Replacements in a minibinder against an AFG1/ZapE family ATPase

The target is an AFG1/ZapE family ATPase from Pseudomonadota, possibly a single domain of it.

Target sequence: HFKVKGHNVVVPRAARHVARFGFADLCSKPLGALDYAAIISRYQTIFIDDVPILDYARRNEAKRFIILIDILYDHHVHVVISAAASPDKL

Starting binder: QEILARVNENANAVAILTEDDLIVERRDDRGRPVRAVVQREDRDDGRPVYRVERYRFVDGRWVLVSERIAPRTATVIIWLVPDGSLIPVIIERN

Folding the sequences together gives this model.
Amino acid sequence: HFKVKGHNVVVPRAARHVARFGFADLCSKPLGALDYAAIISRYQTIFIDDVPILDYARRNEAKRFIILIDILYDHHVHVVISAAASPDKL
Amino acid sequence: QEILARVNENANAVAILTEDDLIVERRDDRGRPVRAVVQREDRDDGRPVYRVERYRFVDGRWVLVSERIAPRTATVIIWLVPDGSLIPVIIERN
């Protein structure tokens, strides 16, 4: 049993192949599919924090997020996302 | 079995990753434990799949709320939403 009370713990190690990113780290910068592939190719599980509601004002970030998800799919990477709303309301 | 815990501070959640399994646990907006489990499984015919389960802790027991089988080619995304729920999304290509 692990004690879990009120706080998130990130334990990134090479043997675990887990990485954690903020949404802005990946989608608020001019990154593309090759960048995402290079970043995620070494991991089996990715955590993405703070995904906002992706309205028209964030249309470029939304496009990058879609590309990111596509690349994660191609690499068979599990994803854990914290978001501002359920996925059908983004 | 090696247990890797990953906790999202904003969602007050714990993630446990073994070699092939992912378990994400948090508390809902009423403080009750909820859990999503992604497991690798071989079907009776030997076909590898993911079994994606959601649980809620009720009266001292884990109660299965939902279950879905996905091919091993699918991508499973666990969403941590502000109301405290865990929403598994399964992405498949034909």

All structures here are computer models, and all binding effects are predicted from them, not measured.

1. Do the binder replacements A13S and A15H strengthen binding? No, predicted binding is about the same, so the starting design remains the incumbent. A15 rests against target F47, whereas histidine finds no lasting partner. Position 13 has none in either form, and the small F47 contact appears dispensable here.

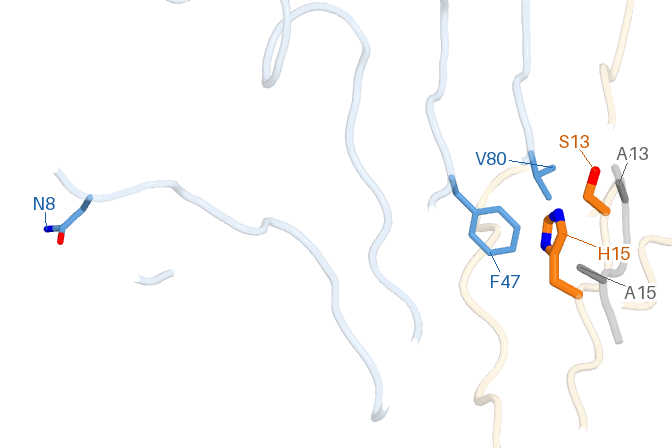
A15H and A13S, with old side chains gray, new ones orange, and target N8, F47 and V80 blue. Here and below, any dashes link polar atoms that lie close in one sampled model; the description keeps to bonds found in a majority of the models.

2. If the incumbent acquires A5V and L22I, which way does binding move? Upward, the models predict, and both are kept. Valine reaches target F47, which alanine did not, while position 22 stays against target H78. The binder shifts, bringing its L17 onto target V18 and F47. Better hydrophobic coverage may explain the gain, though neither replacement is tested alone.

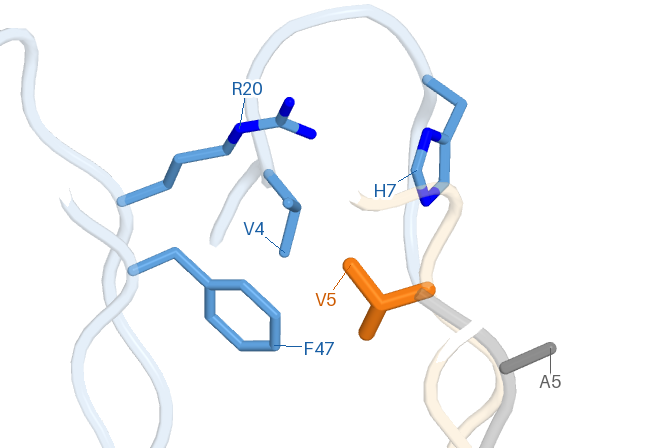
A5V with target V4, H7, R20 and F47, the old binder overlaid on the new pose.

3. How do W79M and L80V rate as modifications? Very harmful, by prediction; the incumbent stands. Binder W79, on the strand that pairs with the target's, touches target F65, I81, A83, P87 and L90. Methionine retains only P87, probably because it cannot fill the space of the broad ring. Valine at 80 preserves the backbone hydrogen bonds but loses target S82.

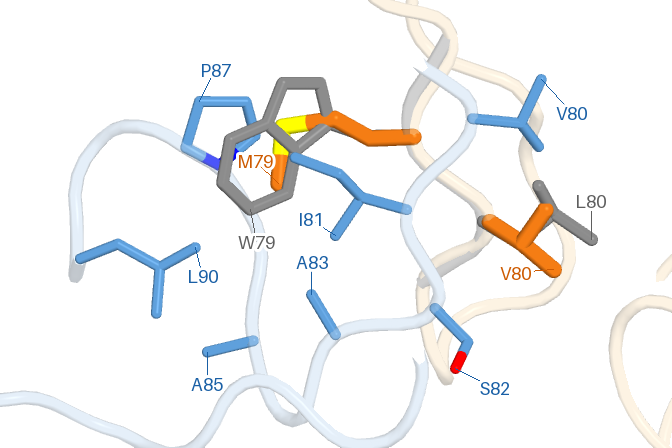
W79M and L80V with target I81, S82, A83, P87 and L90.

4. Do I22M and V76E damage binding? They do, in the prediction, and are dropped. Methionine adds contact with target V80. Glutamate keeps the backbone pairing with target V79 but trades packing against target H78 for a side-chain hydrogen bond. Partly burying a charge may cost more than that bond returns.

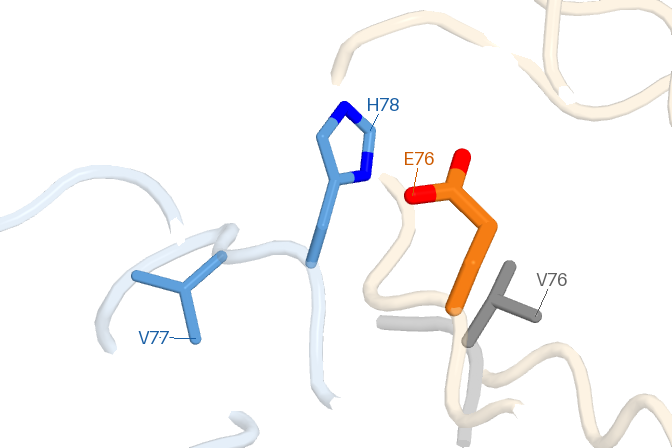
V76E beside target V77 and H78.

5. Do R6L, I77Q, L80R and R93Q bring about stronger binding? No, predicted binding weakens greatly, and none is kept. In the incumbent, I77 lies against target I69, V79 and I81, and R93 forms salt bridges with target D70 and D74. Losing hydrophobic and charge complementarity together is a plausible cause, but the variant cannot be placed reliably, so its contacts are unknown.

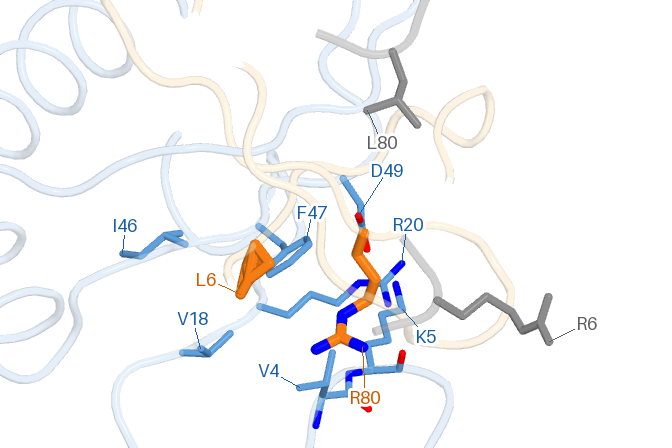
L80R and R6L, overlaid on the earlier pose, with target V18, R20, F47 and D49.

6. Given V5A, N8Q, L80I and V81A, where would binding go? Far downward, by prediction, so the incumbent stays. The binder shifts: position 5 loses target F47, position 8 its hydrogen bond to target S82, and position 81 its hold on target A85 and S86. Isoleucine at 80 maintains the strand pairing. The losses probably add up.

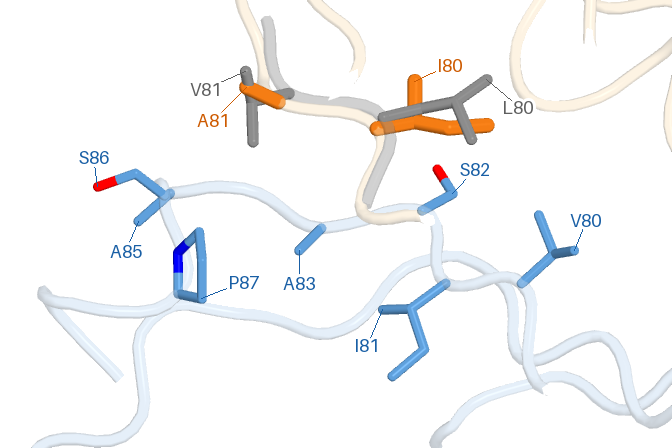
L80I and V81A with target I81, S82, A83, A85 and S86.

7. What is the verdict on V5M, A15V, T73L and R93F? Very harmful to predicted binding; all are discarded. No trustworthy pose emerges. Phenylalanine cannot reproduce R93's salt bridges to target D70 and D74, and larger residues at 5 and 15 might crowd target F47, but both explanations are inferences.

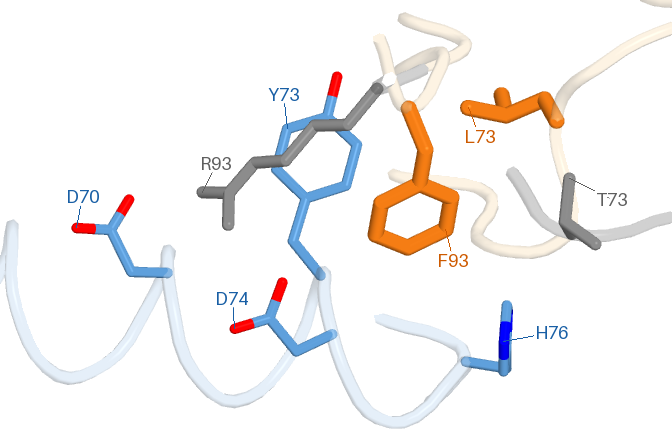
R93F and T73L with target D70, Y73, D74 and H76.

8. Is binding hurt by V5E, N8S, L80V and I90F? It is, severely, in the models, and the incumbent holds. Glutamate at 5 leaves target F47, as does binder L17 in the shifted pose. Position 8 moves from target S82 to F47, while 90 stays out of contact. A charge seems a poor substitute for valine against that aromatic ring, though its share is uncertain.

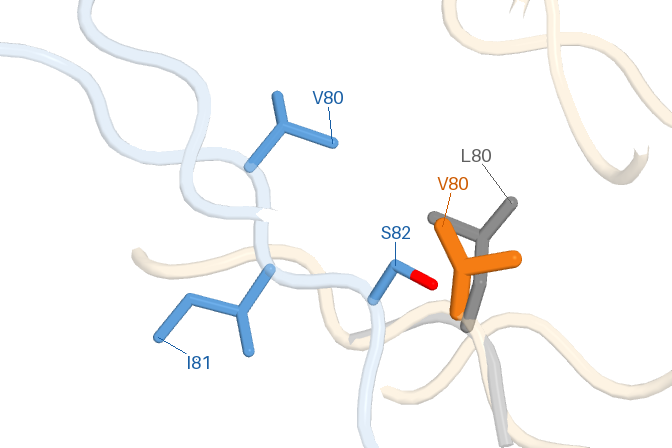
Binder L80V with target V80, I81 and S82.

9. Do E9L and R93L improve on the incumbent? No, computed binding is much weaker, and both are dropped. L9 gains target F47 and R20 as the pose shifts, but binder V5 and R6 lose those partners. L93 still touches target Y73 but cannot bridge to D70 and D74, suggesting that this acidic helix favors a positive charge.

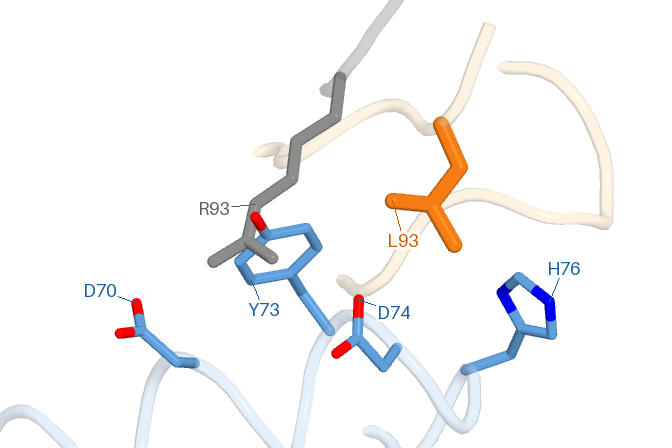
R93L with target D70, Y73, D74 and H76.

10. Suppose the incumbent takes N8Q and W79I: how does binding respond? It is predicted to fall, so neither stays. Glutamine touches target S82 without asparagine's hydrogen bond. Isoleucine, like methionine in round 3, keeps only target P87 of tryptophan's partners, again pointing to a need for a large ring.

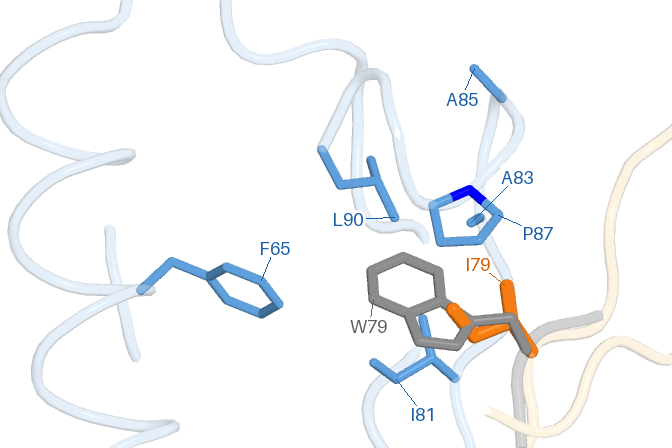
W79I with target F65, I81, A83, P87 and L90.

11. How should Y50N and I91L be rated? Beneficial, by prediction, and this becomes the incumbent. Asparagine only grazes target H78, where tyrosine packed and hydrogen-bonded, and position 91 stays on target Y73. The gain may be indirect: binder T73 now meets target H76, and binder T75 hydrogen-bonds to the backbone of target L72 and V77, although the salt bridge to target D70 is lost.

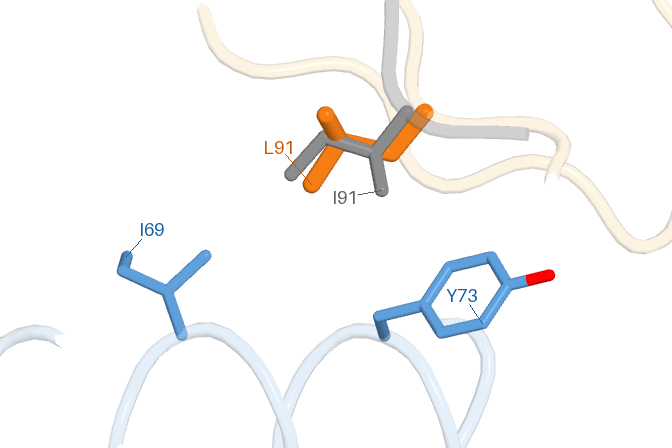
I91L beside target I69 and Y73.

12. Do R6P and V38T impair binding? They do; modelled binding suffers, and the incumbent is unchanged. Position 6 retains its backbone hydrogen bond to target R20, and 38 still touches target H78, so these contacts do not explain the result. Proline's poor fit in a strand may contribute.

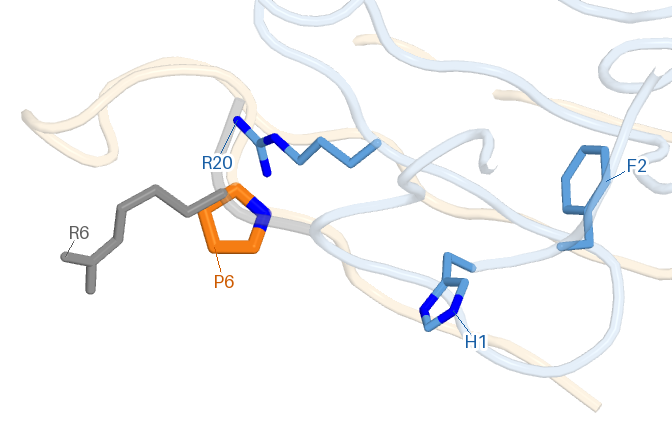
R6P with target H1, F2 and R20.

13. Do R6E, D21S, I22L and P48L yield tighter binding? Yes, tighter binding is predicted, and all four carry forward. Position 22 moves from target T45 and H78 to V80, while 21 and 48 make no lasting contact. E6 keeps the backbone bond to target R20 and may relieve repulsion between the two arginines, though this round cannot apportion credit.

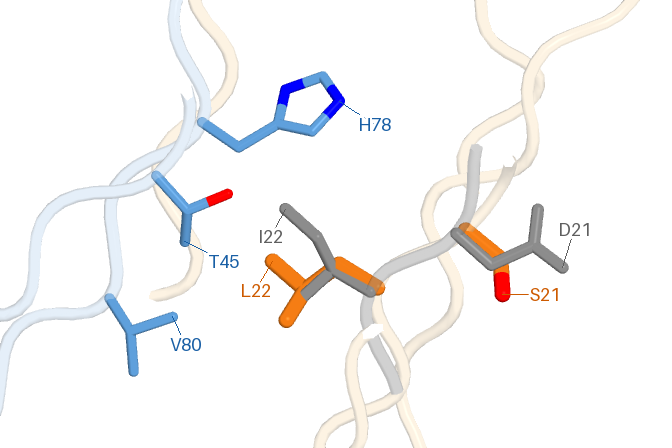
I22L and D21S with target T45, H78 and V80.

14. With I3V and E53T added, which direction would binding take? Probably neither; the prediction stays flat and the incumbent remains. I3 only brushes target V18, and neither new residue holds onto the target. Gains and losses elsewhere appear to cancel.

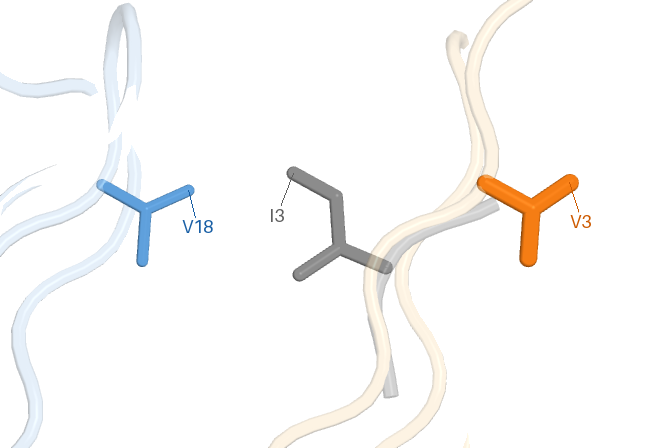
I3V with target V18.

15. How do R72K, L80P, L91A and E92K fare as modifications? Predicted binding drops steeply, and all are set aside. The variant has no dependable pose. Binder L80 pairs its backbone with target I81 and A83; proline lacks an amide hydrogen and probably disrupts that pairing. The other three sit in loops near target Y73 and H76.

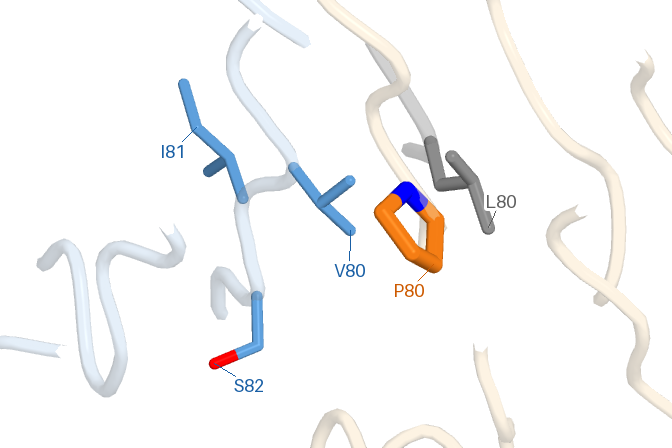
L80P with target V80, I81 and S82.

16. Do I3F and L91A harm binding? They do not; predicted binding improves, giving a new incumbent. F3 has no lasting target contact, and alanine still touches target Y73. The binder repositions, its L4 meeting target V18 and its E6 forming a salt bridge with target R20 and taking over from V5 on target F47. The benefit may come from this rearrangement. It also suggests that L91A alone does not account for round 15.

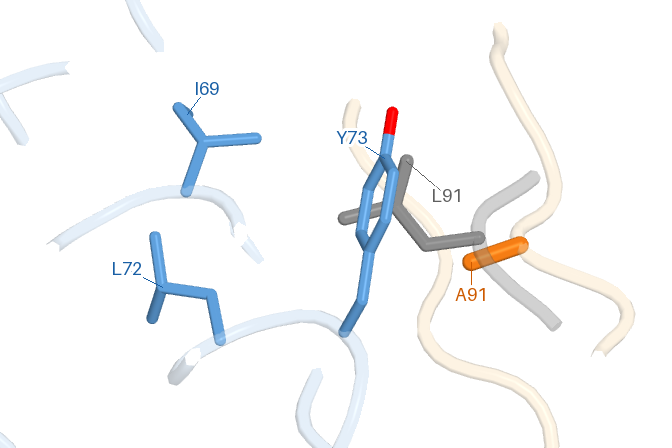
L91A with target I69, L72 and Y73.

17. Do A11T and L22A make binding stronger? No, it is expected to weaken, and neither is adopted. Position 11 skims target S82 in both forms. Alanine at 22 loses leucine's contact with target V80, so the shortened side chain is the likelier cause.

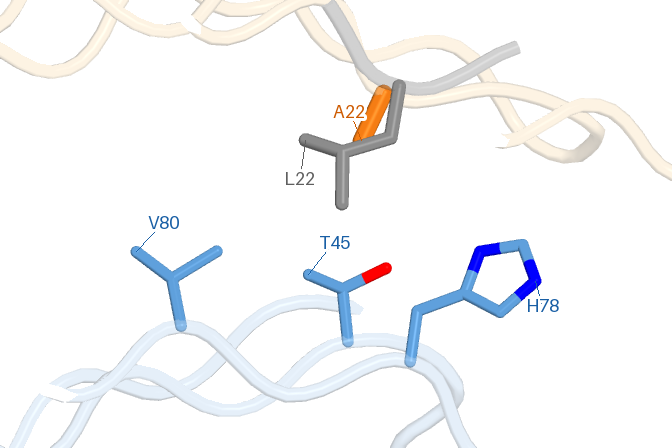
L22A with target T45, H78 and V80.

18. If L17F, T75L, I77V and L80Q enter the incumbent, where does binding head? Sharply downward, the models predict, so all are rejected. Leucine lacks T75's hydroxyl and loses its hydrogen bonds to the backbone of target L72, Y73, H76 and V77. In the shifted pose, position 17 loses target F47 and 77 loses target Y73, while Q80 retains leucine's contacts. T75L is a reasonable suspect, but is not isolated.

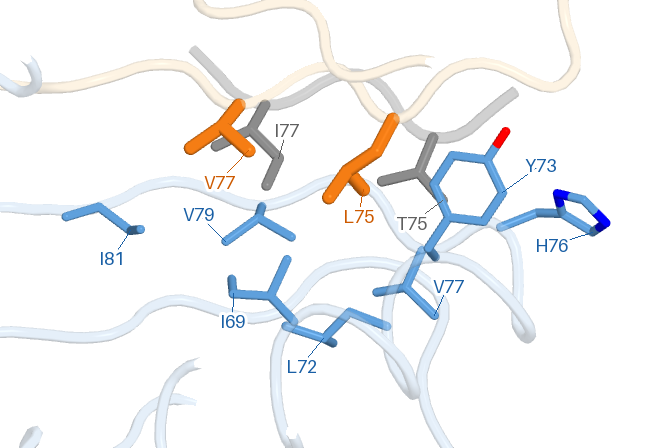
T75L and I77V with target L72, Y73, H76, V77, V79 and I81.

The best design is the incumbent from round 16, with a confidently modelled interface and far better predicted binding than the start. It carries I3F, A5V, R6E, D21S, P48L, Y50N and I91A.

Final binder: QEFLVEVNENANAVAILTEDSLIVERRDDRGRPVRAVVQREDRDDGRLVNRVERYRFVDGRWVLVSERIAPRTATVIIWLVPDGSLIPVIAERN

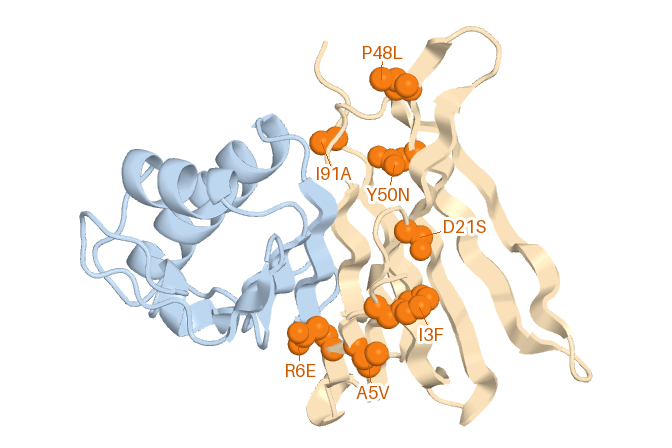
The final complex, with the target pale blue, the binder pale orange and side chains that differ from the start as orange spheres.

The predictions favor a binder strand, positions 76 to 80, whose backbone pairs with target V77, V79, I81 and A83. Its side chains are best kept hydrophobic, with tryptophan at 79 reaching target F65, P87 and L90. Every variant replacing L80 fares much worse, although always alongside other replacements.

Around that strand, the models prefer threonine at 75 to bond with the target's backbone, arginine at 93 for target D70 and D74, glutamate at 6 for target R13 and R20, and asparagine at 8 for target S82. Leucines at 17 and 22 cover target V18, F47 and V80, while position 91 can be as small as alanine. The predictions argue against proline in the interface strands, smaller residues at 79, alanine at 22, charges on hydrophobic contacts, and loss of the positive charge at 93.